Engineer: An asparagine sits in a loop of arsenate reductase from Flavobacteriaceae, near a helix bearing glutamates. That patch is the site, and the binder is a nanobody.

The target sequence: MKKTYHLSSCDTCKRILNSWPLSEDHILQDIKKEPLTPDQLEELFEMSGSYKALINGRARLFKEKGLTAKTIDEDQAKALLLEHYTFLKRPVTILGNQLFIGNGKKEVAAVAEALAQ

The starting nanobody: QVQLQESGGGLVQAGDSLRLSCTTSGSDFSRLILGWFRQAPGEEREFGASILTSGRTDYADSVKGRFTISRDNAKNTVYLQMNSLKAEDTAVYYCAAAFRGGSNFLSPDTYWGQGTQVTVSS

Predicted structure:
């Protein structure tokens, strides 16, 4: 499966996706329009091994909840990821069994390399 | 630290089968994502197969249906069963391991074995 979870209103996501050689069969899911389902989150967890690995630590709702990405446990991370799309790091890309998380330069380059295979 | 040791390579004829093994040490095998890559002379190392901690498998199109990856957590071993071998399968086969948490083998944190040669004569 070739799939990317992204946010179409995010300029960083748009630049990244435009930089990748995406094929026509690559599935794009806008997480604001189609939030993660429990089944989709469990698929991500199977590959990541951690719900916290998927957490966007810059999510504004952390302040309102009195939480930080560093202080939450795995159960809390799972609940937050299903509560609001802003808690998910983006982009998140699945290529077969490989998972790529976030917008770091090395991660973005790794996706481009894997897509070119 | 994770150490990987491949075995089971050799010279075989086209149409034969061969089973590769990769034994791990130095860490909890059950937390590892495992894969097999191969490198033909003068080529880039390419993905062959992978297996998640859950047992979910993935294969390159060139080997799908002929190769089977499996794992035995009790023996800390990952296997590659290679059937219907072709001359094009001639390569050094590398075992790869990574921990969960952004599971891909392109990270610098990936552990690699030294490789085992598979030669398929026509």

Analyst: Every complex here is a computer model, and every outcome is predicted from those models, not measured. Numbering runs sequentially along each chain, not by an antibody scheme. Each trial is compared with the running best, initially the starting nanobody.

Engineer: The first trial is F105Y, in the binder's CDR3. How does it fare?

Analyst: It ranks lower. Tyrosine adds a hydroxyl to the ring, but neither the start nor this variant has a reliable placement on the target, so contacts cannot say why.

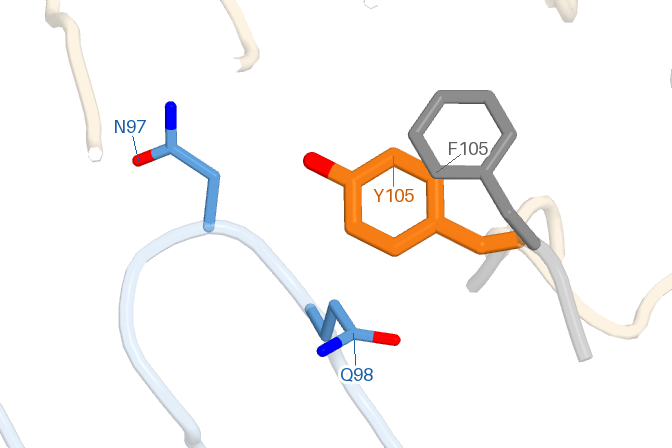
F105Y near target Asn97 and Gln98, with the old side chain gray, the new one orange and target residues blue. The close-ups each come from a single predicted structure, whose polar contacts are dashed; the text counts only contacts that most of the models share.

Engineer: What about L52T in CDR2 with L106V in CDR3?

Analyst: The pair ranks lower. Both leucines become shorter, beta-branched residues, and the nanobody's position remains uncertain.

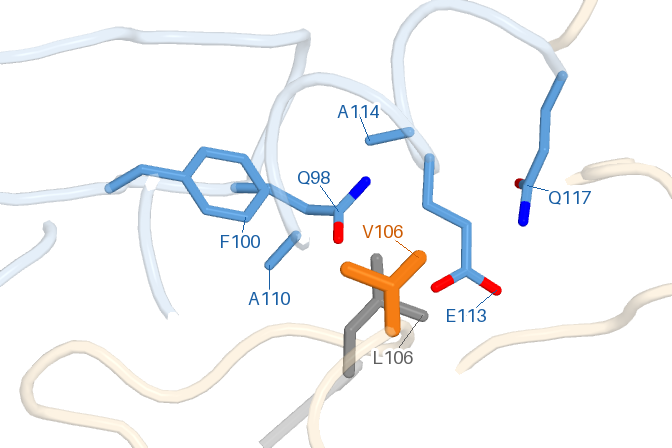
L106V with target Gln98, Phe100, Ala110, Glu113, Ala114 and Gln117.

Engineer: And R56H in CDR2, together with L106I?

Analyst: Lower than the start. Histidine is shorter than arginine and mostly neutral, while isoleucine moves leucine's branch. There are no dependable contacts to compare.

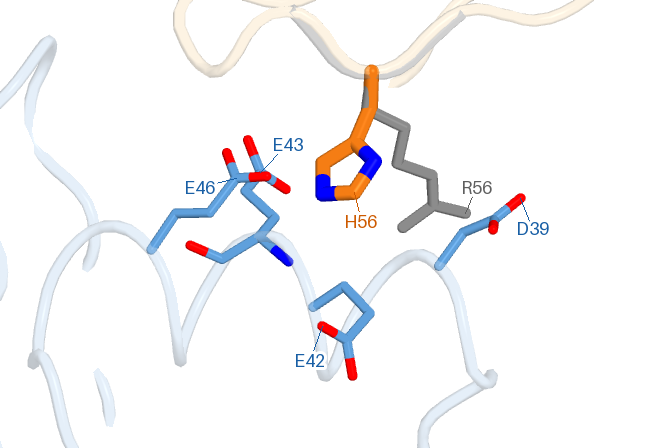
R56H near target Asp39, Glu42, Glu43 and Glu46, with the old binder overlaid on the new pose.

Engineer: How do S54Y in CDR2 and N104S in CDR3 do?

Analyst: They rank lower. One loop gains an aromatic ring and the other loses an amide, with no clear binding mode emerging.

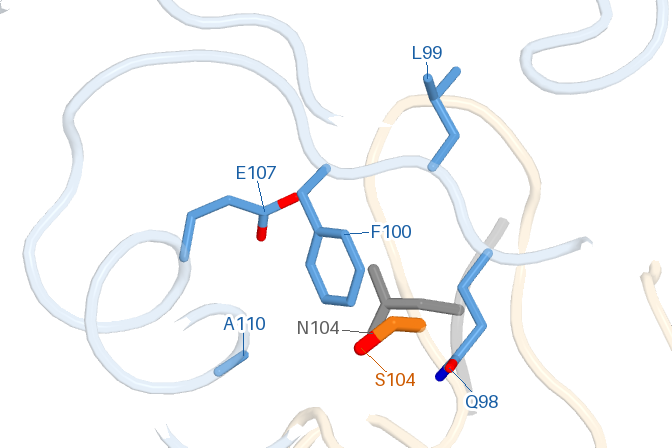
N104S with target Gln98, Leu99, Phe100, Glu107 and Ala110.

Engineer: Next is S50N in CDR2 with F105Q.

Analyst: That combination ranks lower. Both new amides could form hydrogen bonds, but the model is too unsure to assign them partners.

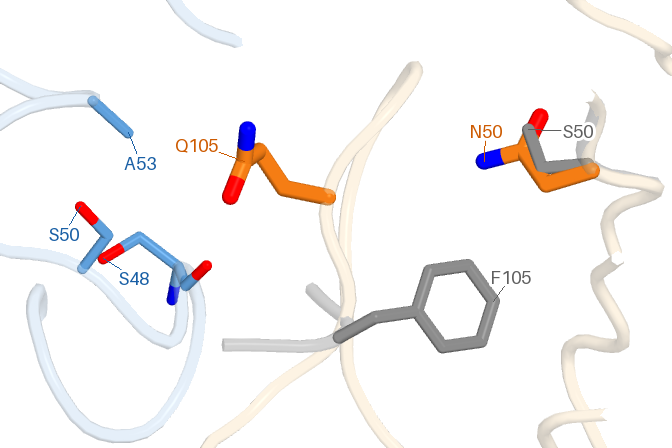
F105Q and S50N with target Ser48, Ser50 and Ala53, the old binder overlaid on the new pose.

Engineer: What happens with R56L and L106G?

Analyst: The design ranks lower. It gives up a positive charge in CDR2 and a hydrophobic side chain in CDR3, and its placement stays unresolved.

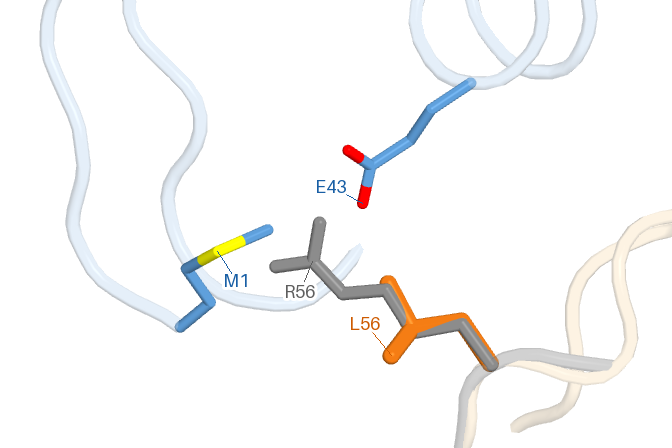
R56L near target Met1 and Glu43, with the old binder overlaid on the new pose.

Engineer: And D58S alone, in CDR2?

Analyst: It falls below the start. A small hydroxyl replaces a negative charge, with no trustworthy interface to explain the drop.

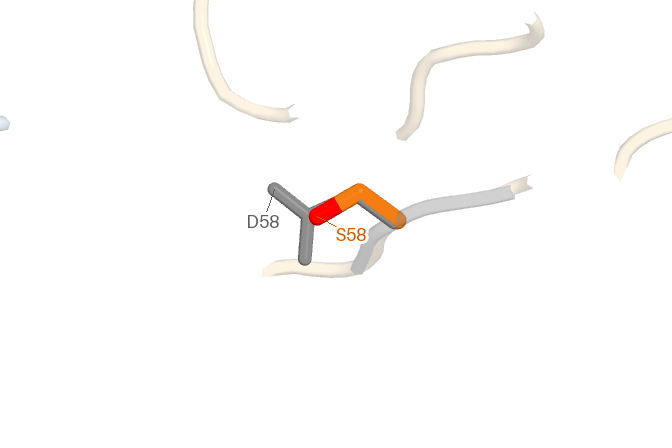
D58S with the old binder overlaid on the new pose and no target residue close enough to draw.

Engineer: Where does S103R, in CDR3, land?

Analyst: Lower in the ranking. Arginine could pair with the target's acidic residues, but adding it here yields no convincing complex.

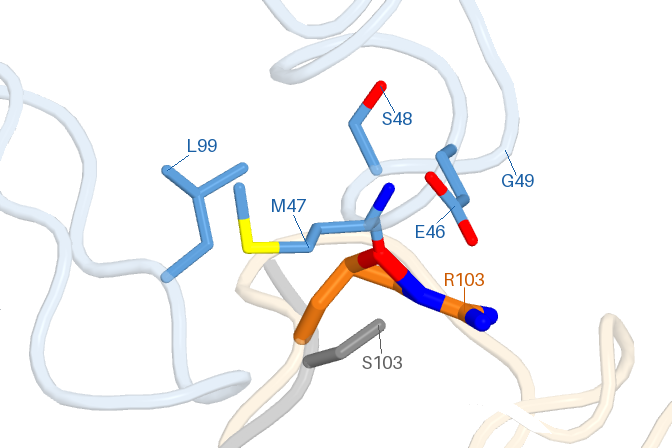
S103R with target Glu46, Met47, Ser48, Gly49 and Leu99.

Engineer: Take I51T in CDR2 with L106I.

Analyst: Together they rank lower. Threonine makes the binder's position 51 more polar while 106 stays hydrophobic. Again the pose is uncertain.

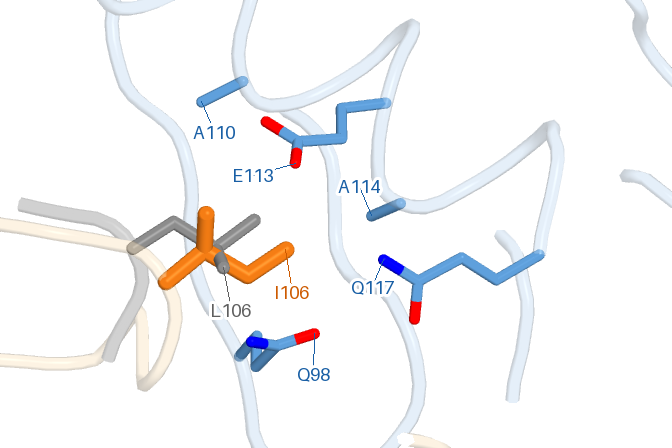
L106I with target Gln98, Ala110, Glu113, Ala114 and Gln117.

Engineer: What does L52S do?

Analyst: This mutation ranks lower. It removes most of a nonpolar side chain from CDR2, though no particular lost contact can be identified.

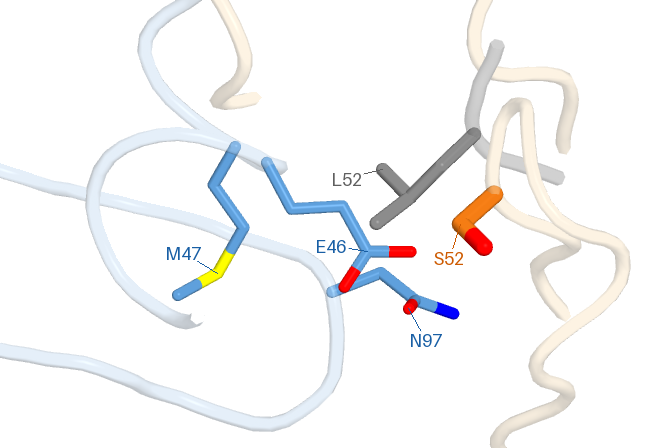
L52S with target Glu46, Met47 and Asn97.

Engineer: And L52M with G101A in CDR3?

Analyst: The result ranks lower, so the start remains the running best. Methionine keeps the hydrophobic character and alanine restricts the backbone, but the nanobody still has no settled position.

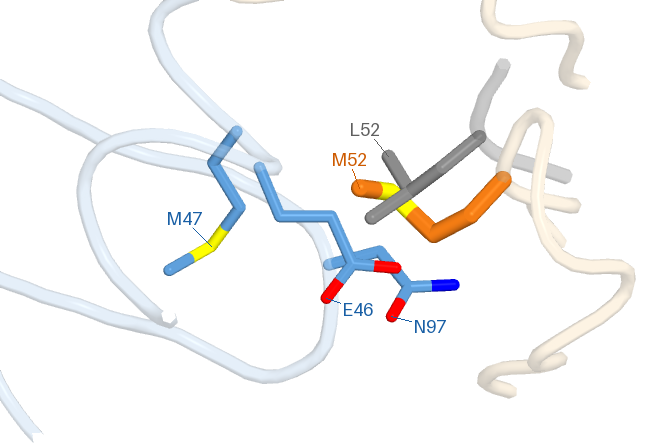
L52M with target Glu46, Met47 and Asn97.

Engineer: How about I33F in CDR1 with T57D in CDR2?

Analyst: This ranks higher, and both mutations enter the running best. A defined pose now appears. The binder's Phe33 rests against target Glu46, Met47, Ser48 and Gly49, at the end of a helix, and the backbone of binder Asp57 hydrogen-bonds to the loop asparagine, target Asn97.

A broad ring plausibly covers that helix end better than isoleucine does. Asp57's bond uses its main chain, so it shows no need for an acidic side chain. Since the mutations arrive together, neither can take the credit alone.

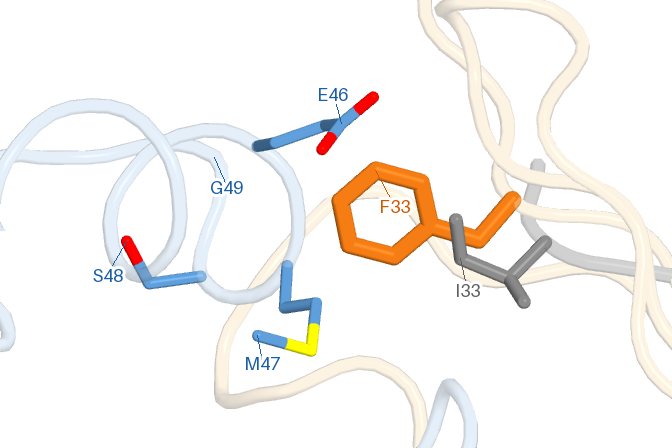
I33F with target Glu46, Met47, Ser48 and Gly49.

Engineer: From there, what do R56G and S103Q do?

Analyst: They rank far lower, and the defined pose disappears. In the running best, binder Arg56 forms salt bridges with target Glu43 and Glu46. It also hydrogen-bonds to the backbone of target Gly96, and both lies against and hydrogen-bonds to target Asn97. Binder Ser103 makes hydrogen bonds to the backbones of target Met47 and Asn97.

Glycine has no side chain to span helix and loop, and glutamine may be too long for the serine's place. Either change could contribute.

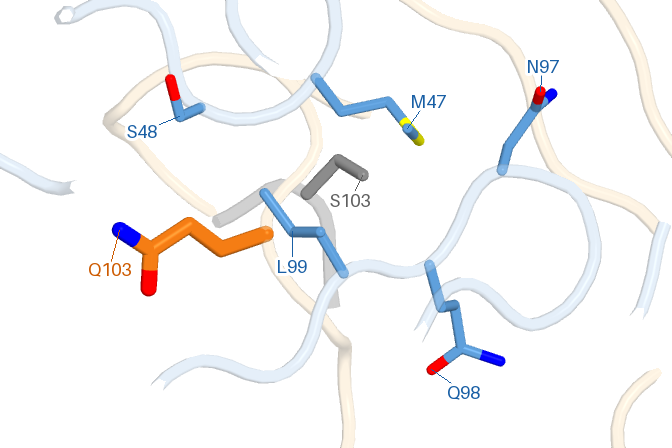
S103Q with target Met47, Ser48, Asn97, Gln98 and Leu99.

Engineer: What about G102I in CDR3?

Analyst: It ranks about level and is not carried forward. Binder Gly102 only grazes target Met47, Ser48 and Leu99, and the isoleucine finds no lasting partner. Nearby, binder Ser103 gains contact with target Leu99, while binder Phe105 settles against target Gln98 and adds a backbone hydrogen bond to it. Those extra contacts bring no clear predicted benefit.

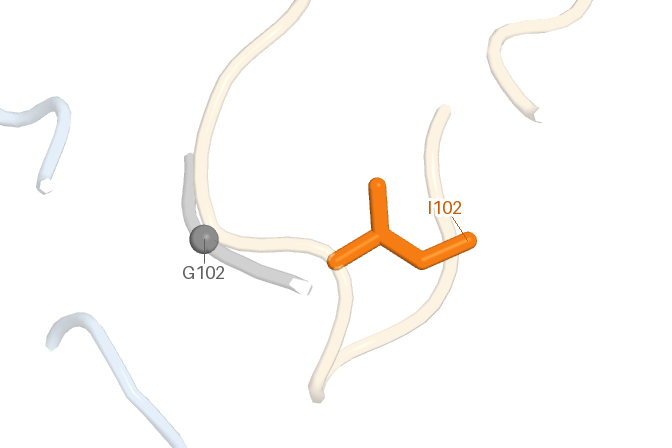
G102I with the old binder overlaid on the new pose and no target residue close enough to draw.

Engineer: And A98R, at the base of CDR3?

Analyst: That ranks higher and joins the running best. Neither alanine nor arginine at this binder position touches the target consistently, so the contact changes lie elsewhere. Binder Ser103 gains a hydrogen bond to the backbone of target Met47, and binder Asn104 gains one to target Glu107. Binder Leu106 leaves target Phe100 and picks up target Glu113.

The arginine may alter how CDR3 sits, but that is an inference, and its own contacts don't explain the gain.

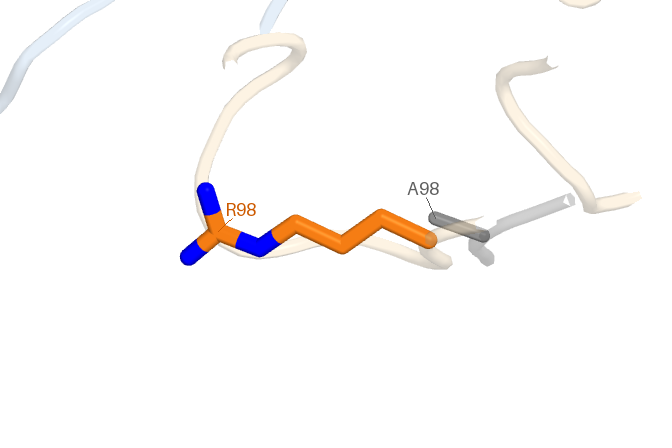
A98R, with no target residue close enough to draw.

Engineer: What comes of F105W with L106G?

Analyst: The pair ranks higher, and both are kept. Binder Phe105 only brushes target Gln98, whereas Trp105 lies against it. Binder Leu106 had rested on target Ala110, Glu113 and Ala114, and glycine gives up those contacts.

The pose also shifts. Binder Arg56 gains close packing with target Glu43 and Glu46 and a hydrogen bond to target Asn97. In exchange, binder Phe33 loses target Ser48, binder Leu52 loses target Met47, and binder Ser50 loses its backbone hydrogen bond to target Asn97.

The larger ring may suit the glutamine's flat amide, and glycine may let the loop adjust. The trial cannot separate these effects. L106G also appeared with R56L in a lower-ranking variant of the start, so it is no guarantee of improvement.

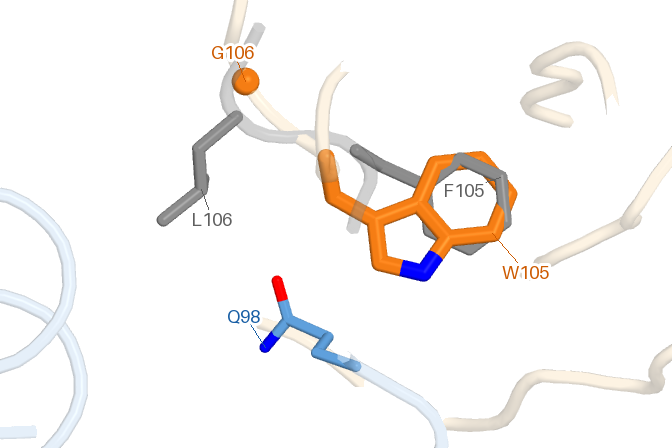
L106G and F105W with target Gln98, the old binder overlaid on the new pose.

Engineer: On that design, how do R56H and D58L fare?

Analyst: Far lower, with no reliable pose left. Before the change, binder Arg56 ties target Glu43 and Glu46 to the loop at target Gly96 and Asn97, and binder Asp58 sits against those same loop residues. Histidine probably lacks the reach and steady charge for that job, while leucine at 58 puts a nonpolar group beside a polar loop. The loss cannot be divided between them.

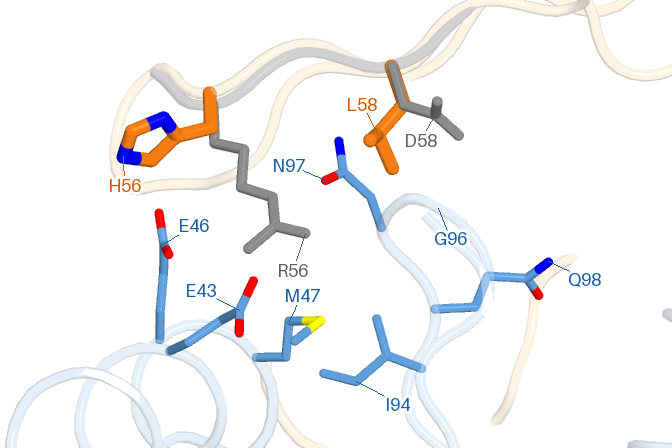
R56H and D58L with target Glu43, Glu46, Met47, Ile94, Gly96, Asn97 and Gln98, the variant overlaid on the earlier pose.

Engineer: And R56L by itself?

Analyst: It ranks far lower, and the model no longer places the nanobody with confidence. This trial isolates binder Arg56. Leucine offers hydrophobic bulk, but its side chain can neither form salt bridges with the target's glutamates nor hydrogen-bond to the loop. The likely requirement is a long, positively charged hydrogen-bond donor, which fits the lower rank of every variant with glycine, histidine or leucine here.

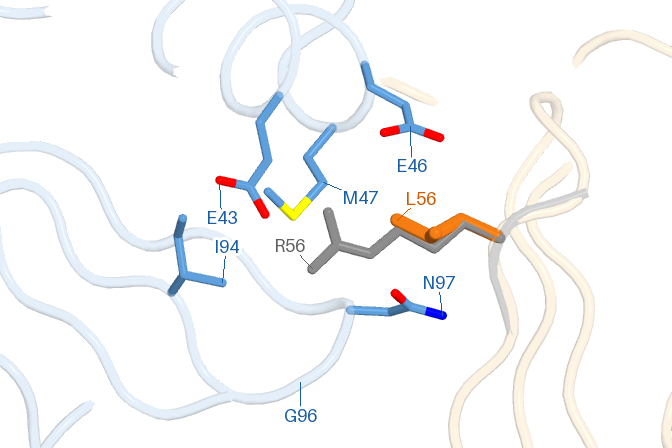
R56L with target Glu43, Glu46, Met47, Ile94, Gly96 and Asn97, the variant overlaid on the earlier pose.

Engineer: Which design is best overall?

Analyst: The one carrying I33F, T57D, A98R, F105W and L106G. It ranks far higher than the start, though its predicted interface is only moderately confident, and whether it really binds is unknown.

Its sequence: QVQLQESGGGLVQAGDSLRLSCTTSGSDFSRLFLGWFRQAPGEEREFGASILTSGRDDYADSVKGRFTISRDNAKNTVYLQMNSLKAEDTAVYYCAARFRGGSNWGSPDTYWGQGTQVTVSS

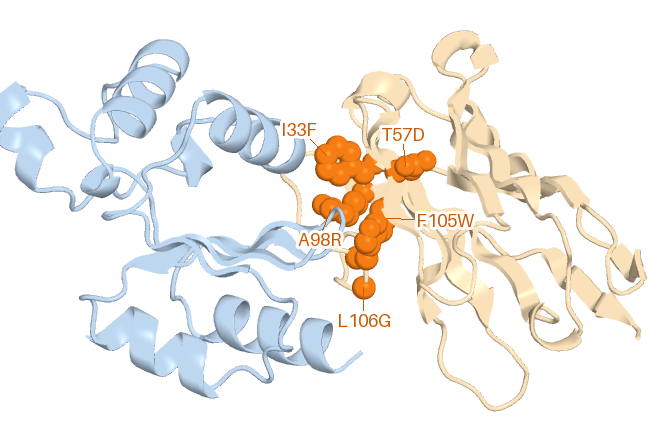
The final complex, with the target pale blue, the binder pale orange and side chains that differ from the start as orange spheres.

Engineer: So what does this target want from a binder?

Analyst: The predictions favor a CDR2 that joins the acidic helix to the asparagine loop, with the strongest evidence for arginine at binder position 56. Around it, small polar side chains supply hydrogen bonds, binder Ser50 to target Asn97 and binder Ser54 to target Glu46. Binder Leu52 provides nonpolar packing against both of those target residues, and binder Asp58 lies against target Gly96 and Asn97.

In CDR3, binder Arg100 donates hydrogen bonds to the backbone of target Phe45 and Glu46. Binder Asn104 contacts target Gln98 and Phe100 and hydrogen-bonds to the backbone of target Leu99. Aromatic rings complete the modelled interface, binder Phe33 on target Met47 and binder Trp105 on target Gln98, although each was introduced with a partner, Asp57 and Gly106 respectively. Arginine at binder position 98 is favored too, apparently indirectly.

Above all, the predictions argue against a short or uncharged residue at binder position 56. They also give no reason to add isoleucine's bulk at binder position 102, where contacts gained nearby leave the ranking about the same.